# Editing a minibinder against a Deinococcus DinB-like protein

The target was a DinB-like domain-containing protein from Deinococcus: MLYPDGMTHAERLAQSFLAHRTALTTLLSEIPEESATHAPWDGAMTFISLGDHLDASSRGILAALGGQAPSRDVVPSQTLQEARMRLQDSGQQVTAALTALSDEDFARVVPAFGGRQMPVSQLAELLTAHEAHHKGQMWLMARQVGVKPPFFMSM

The starting design was a 77-residue minibinder: MTAEEVLEKIKEIKSMTDEELFSFVYAFNLKQFDVYLNFKKEYPDLSEDEIQDIFDELYEKLFEKLYEKLGGRVDEI

Folding the sequences together gives this model.
Amino acid sequence: MLYPDGMTHAERLAQSFLAHRTALTTLLSEIPEESATHAPWDGAMTFISLGDHLDASSRGILAALGGQAPSRDVVPSQTLQEARMRLQDSGQQVTAALTALSDEDFARVVPAFGGRQMPVSQLAELLTAHEAHHKGQMWLMARQVGVKPPFFMSM
Amino acid sequence: MTAEEVLEKIKEIKSMTDEELFSFVYAFNLKQFDVYLNFKKEYPDLSEDEIQDIFDELYEKLFEKLYEKLGGRVDEI
């Protein structure tokens, strides 16, 4: 199915994901390292651990798209710079993978989170929604440490 | 989802059931670029910053509600 600009559904989801990820990595470049372990309340994820969470989710999607189980040997980032670089790397790989999907690929059912079978299209939608969800969380956290977030949409 | 629908749903977040909240938030997260464009169309006098403030309000209410439900604030009485 083509959108009015000639994009496939997979391409549109890839661009949406990329817009969210790009805004996120831009924000993280503006957060000072002394705020890296800020959490919005007790027991919540910090900038670093939330960044790692999004990176792990992205790499889990890449594994699922390749028909593989996600990796379990993830070492936590120790700085915001490290988490940001991971996010840039996984963001590029996810965007490329989604953009390359044919309509047939998009309809394919693959093993995903928790071993559940789901269409690639649903997996891509979940990834995009998950990215936007935690971007909203990070925007809140940025304001708490006195940093004005960038515009939430990268065009 | 129209911008008017989003504004009404933001007012209702506190009283939503879990199913209503998940349904609204999932749709908003998935389609928020289209929602942004609908805000520009339906409320052309709103600035980019004002629309961002509305989205920020949504997330503030959302995360407040989620952490109350998940017990993430068990030490804050």

The site combined a helical surface of the target, including R12, H20 and residues from E125 to R143, with loops around W41 and P150 to M153. The starting binder met it with its second and third helices. All structures and binding effects described here were computed from models, and none was measured. Each variant was built on and compared with the best design so far, called the template, and every edit refers to a binder residue.

1. Y36F with Q52E lowered predicted affinity. In helix 2, F36 kept the tyrosine's contacts with target F151 and F152 and added M153. In helix 3, Q52 had donated a hydrogen bond to the backbone of target P150, whereas E52 only lay against F151. A charged glutamate cannot donate that bond, which may have mattered, although the two edits were not separated.

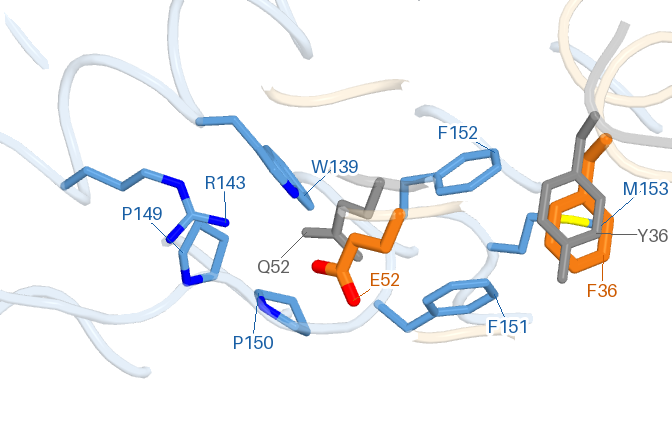
Q52E and Y36F near target P150, F151, F152 and M153, with old side chains in gray, new ones in orange and target residues in blue. In every panel, a dashed line is a polar contact in that particular model; the text follows the consensus of the predictions, so the two can differ.

2. Y59F with F63Y, both in helix 3, outperformed the starting design in silico. Position 59 gave up a hydrogen bond to the backbone of target A132, stayed against G136 and gained W139 and F152, aromatic neighbors that suit a nonpolar ring. Position 63 left target W41 but kept H133 and Q137, added G136 and L140, and formed hydrogen bonds to the side chain and backbone of H133. The pair in effect moved a hydroxyl one turn along the helix, plausibly to a better setting. Both edits entered the template.

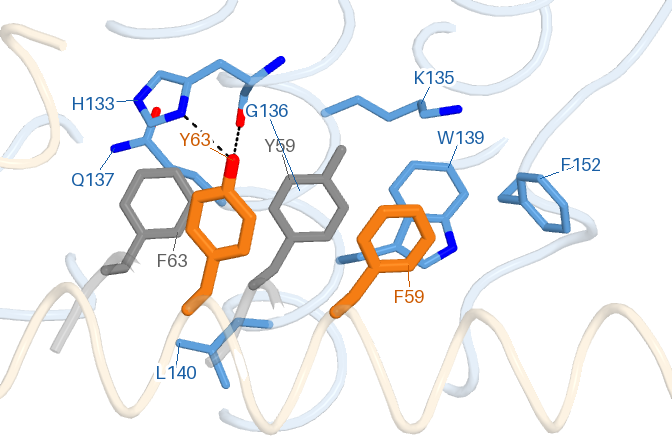
F63Y and Y59F with target H133, G136, Q137, W139, L140 and F152.

3. Q32F with Y36R, both in helix 2, came out far behind in the prediction. Q32 had rested against target H20 and hydrogen-bonded to K135, while Y36 had covered F151, F152 and M153. The variant could not be placed reliably on the target, so its contacts were unknown. Removing a polar partner from a lysine and bringing charge to a hydrophobic patch were both possible causes.

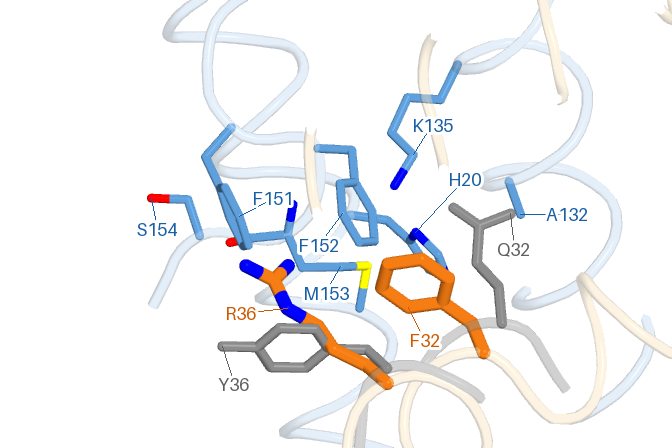
Q32F and Y36R laid onto the template's pose, near target H20, K135, F151, F152 and M153.

4. V25E with E64D had a strongly negative predicted effect. In helix 2, V25 had only grazed target H133, and E25 formed a hydrogen bond to it. In helix 3, the shorter D64 nearly lost the contact that E64 had made with target L140. Binder F33 also left target S16 and A19. The new bond may not have repaid the cost of bringing a charge into the interface, but either edit could have been responsible.

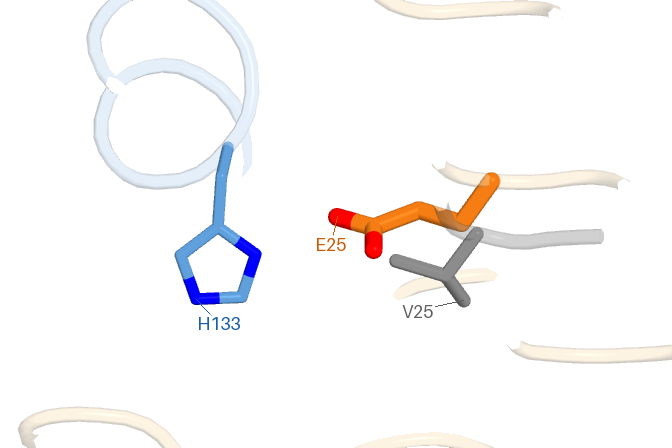
V25E beside target H133.

5. With F33M alone, predicted binding was reduced. From helix 2, the phenylalanine had spanned target R12, Q15, S16, A19 and M153, whereas methionine reached only M153 and M155. A broad, rigid ring seemed better able than a flexible chain to bridge the target's helix and loop. A new salt bridge between binder E60 and target R143 did not make up the difference.

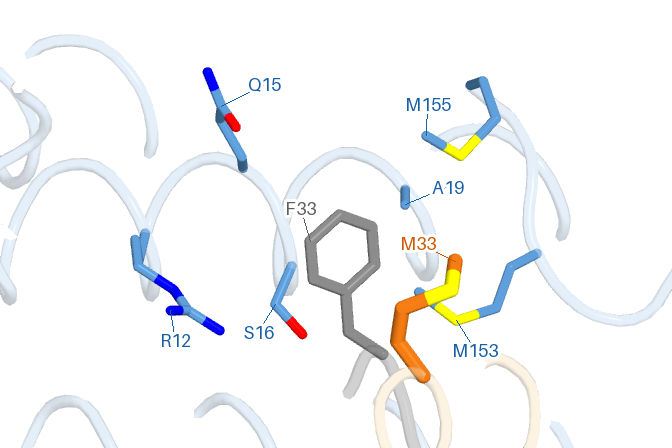
F33M among target R12, Q15, S16, A19, M153 and M155.

6. S15K with F59Y underperformed the template in silico. Position 15, in helix 1, had no consistent target contact before or after. The restored Y59 hydrogen-bonded to target K135 and kept G136 and W139, but lost F152. This suggested that nonpolar packing was worth more here than a hydroxyl, though an indirect effect of S15K could not be excluded.

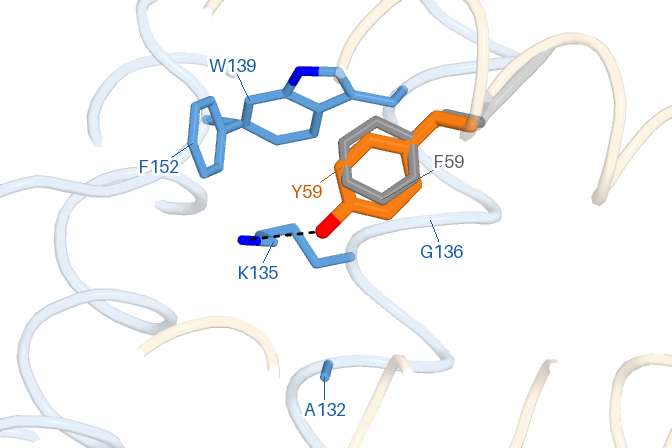
F59Y near target K135, G136, W139 and F152.

7. G72E gave much lower predicted affinity. In helix 4, the glycine had lightly brushed target W41 and A44, while glutamate just reached G43. Binder F33 also lost target R12, S16 and A19. The slight local contacts did not explain so large a drop. Glycine may have allowed a backbone shape or close approach that glutamate could not.

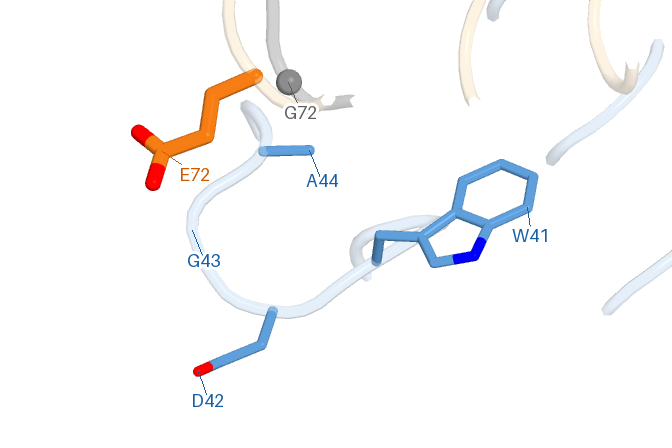
G72E beside target W41, D42, G43 and A44.

8. I77L, at the binder's C-terminal end, improved predicted binding. Both side chains lay against target H133, and the only other change was a lost contact between binder D56 and target R143, so the contacts offered no clear explanation. Leucine branches farther from the backbone and may have fitted the histidine ring more comfortably. L77 was carried forward in the template.

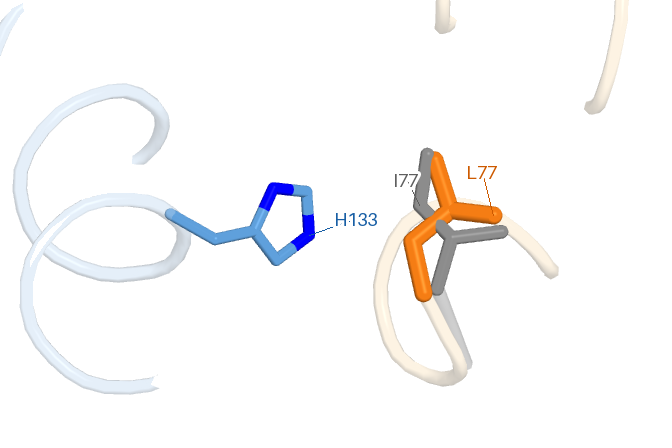
I77L beside target H133.

9. For D18K with L37F, both in helix 2, the predicted effect was negative. Neither residue at position 18 held a stable target contact. L37 had skimmed target R12, whereas F37 settled against M153. Nearby, binder F33 traded target R12, Q15 and M155 for H20 and F152. The added ring may have displaced F33, although the charge reversal at 18 could also have contributed.

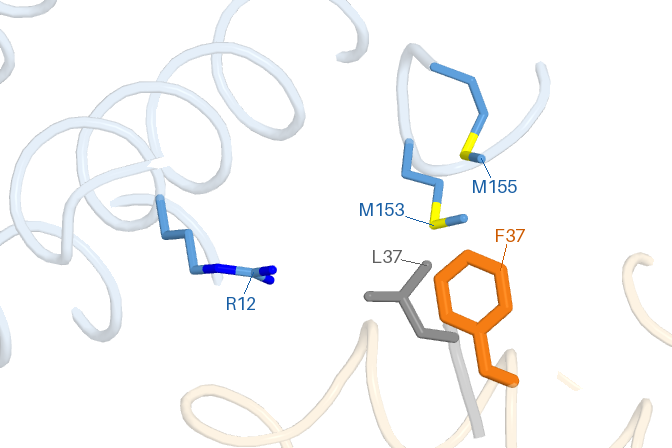
L37F near target R12, M153 and M155.

10. F33A with L37K came out behind in the prediction. Alanine kept only target M153, giving up the ring's contacts with R12, Q15, S16, A19 and M155. Where leucine had made a glancing contact, K37 put a positive charge close to the positive target R12. Lost packing and repulsion were both plausible costs.

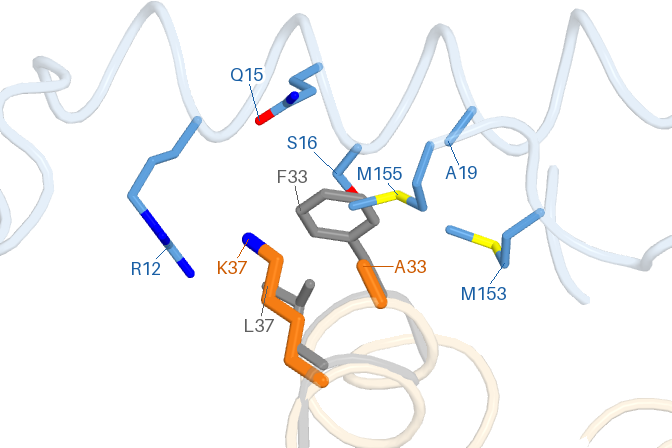
F33A and L37K near target R12, Q15, S16, A19, M153 and M155.

11. Y36E with Y67L sharply reduced predicted binding. Y36 had lain across target F151, F152 and M155, and glutamate retained only F152. In helix 3, Y67 had touched target P40, W41 and L140 and hydrogen-bonded to Q137, while leucine kept only W41. Each edit removed a ring from a largely hydrophobic patch, so both may have contributed.

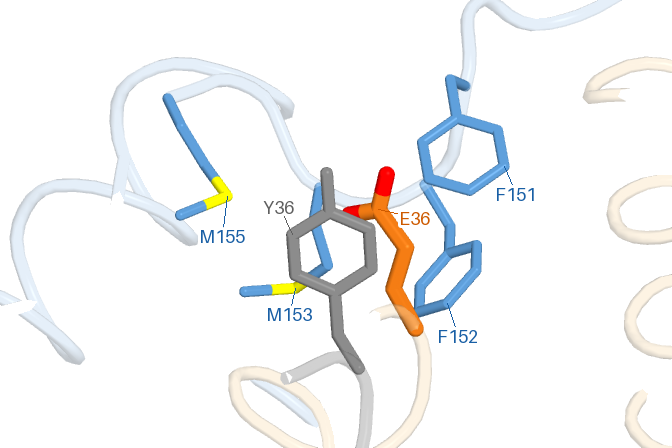
Y36E near target F151, F152, M153 and M155.

12. F33M, now on the template containing L77, again gave lower predicted affinity. Methionine touched target S16, M153 and M155 but missed R12, Q15 and A19. The repeated result supported the inference that this position benefited from the breadth of an aromatic ring.

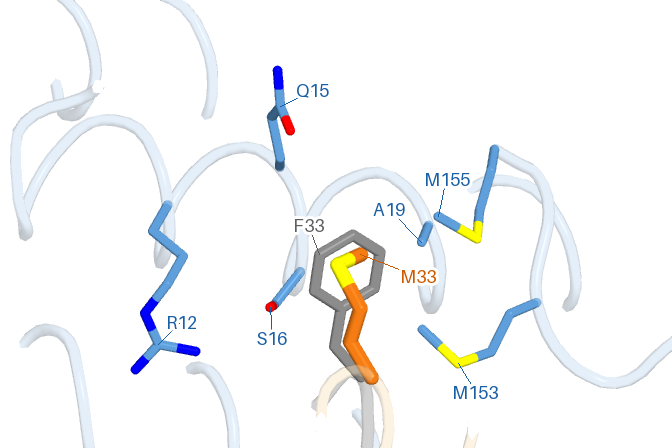
F33M with target R12, Q15, S16, A19, M153 and M155.

13. E48D left predicted binding essentially unchanged. In helix 3, glutamate had rested against target F151, and the shorter aspartate hardly reached it. The charge was preserved, and the contact apparently contributed little. The template kept E48.

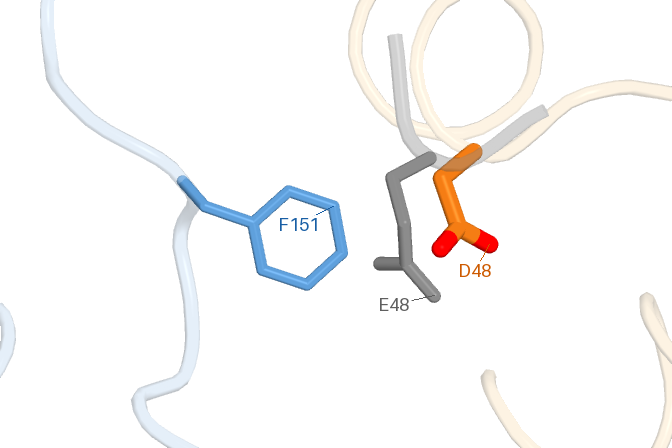
E48D beside target F151.

14. L30I performed about as well as the template in silico. In helix 2, leucine had contacted target E125, and isoleucine touched both E125 and A129. This spot seemed to accept either shape of a similarly sized hydrophobic side chain. L30 was retained.

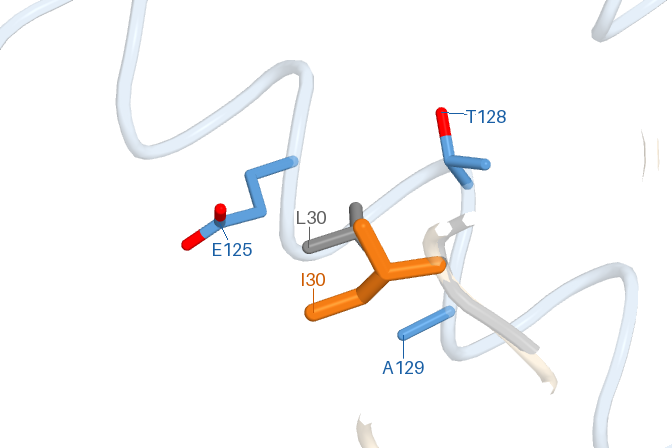
L30I near target E125, T128 and A129.

15. The predicted effect of Q52I was neutral. Isoleucine kept the contact with target F151 but lost the glutamine's hydrogen bonds to the backbone of P149 and P150. Elsewhere, binder Y26 gained target E125 and L126, while binder F33 lost R12, Q15 and S16, and these shifts may have balanced out. The hydrogen bonds thus appeared dispensable, and their loss alone was unlikely to explain variant 1. Q52 stayed in the template.

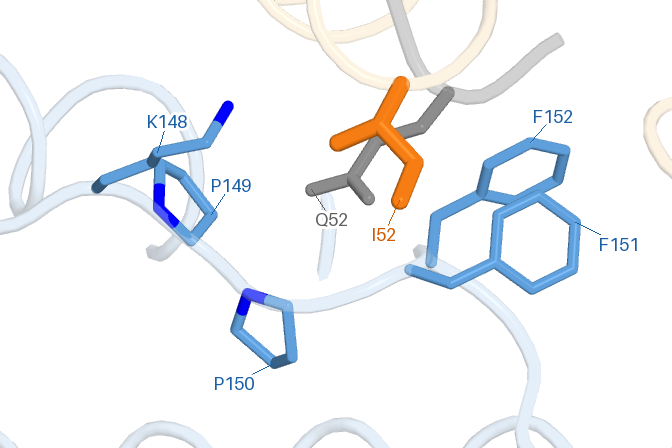
Q52I near target P149, P150 and F151.

16. N29K with F59L underperformed by a wide margin in silico. In helix 2, N29 had fitted against target A129, A132 and H133, while the longer, charged lysine kept only A129. L59 held target W139 but lost the ring's contacts with G136 and F152. Both edits thinned the packing against the same target helix, a likely cause that could not be assigned to either alone.

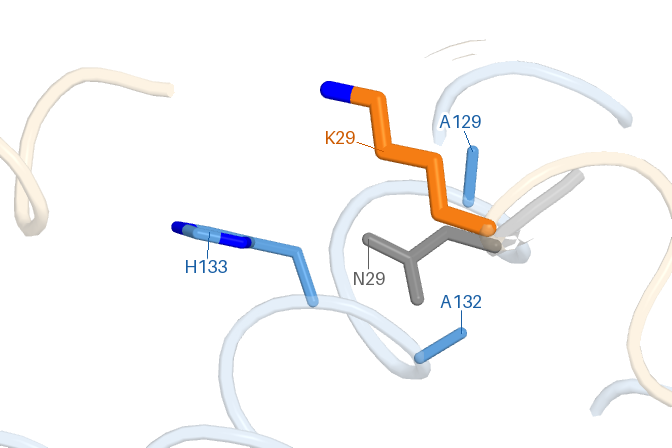
N29K near target A129, A132 and H133.

The best design was variant 8, which carried Y59F, F63Y and I77L. It had a confidently modelled interface and far outperformed the starting design in silico. Its sequence was: MTAEEVLEKIKEIKSMTDEELFSFVYAFNLKQFDVYLNFKKEYPDLSEDEIQDIFDELFEKLYEKLYEKLGGRVDEL

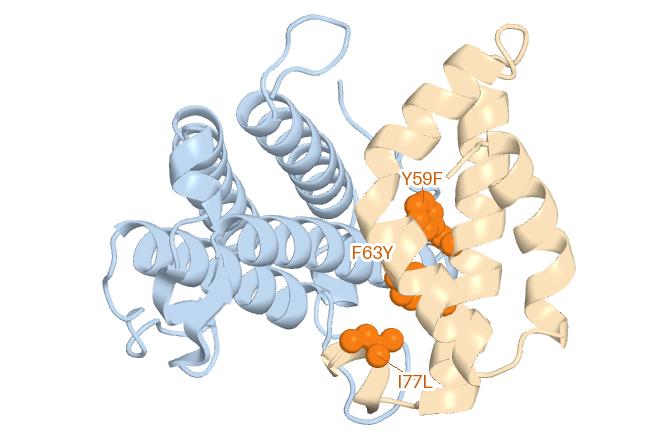
The final complex, with the target in pale blue, the binder in pale orange and the side chains that differ from the start as orange spheres.

Overall, the predictions favored a binder that covers this target with aromatic rings. F33 bridged target R12, Q15, S16 and A19 to M153 and M155, Y36 covered F151 and F152, and F59 lay against G136, W139 and F152. Tyrosine suited positions 63 and 67, where the rings packed while hydrogen bonds engaged target H133 and Q137. Of these preferences, only F33 was tested in isolation. The favored design also had a compact N29 against target A132, a polar Q32 bonded to target K135, and an acidic D34 paired with target R12. Single edits supported glycine at 72 and leucine over isoleucine at 77, while positions 30, 48 and 52 tolerated the substitutions tried alone.

The predictions argued against replacing the interface rings with smaller or flexible side chains, and against glutamate at 72. With less certainty, because the edits came in pairs, they also disfavored charge at 25, 29 or 36, a hydroxyl at 59, and a ring or positive charge at 37 near target R12.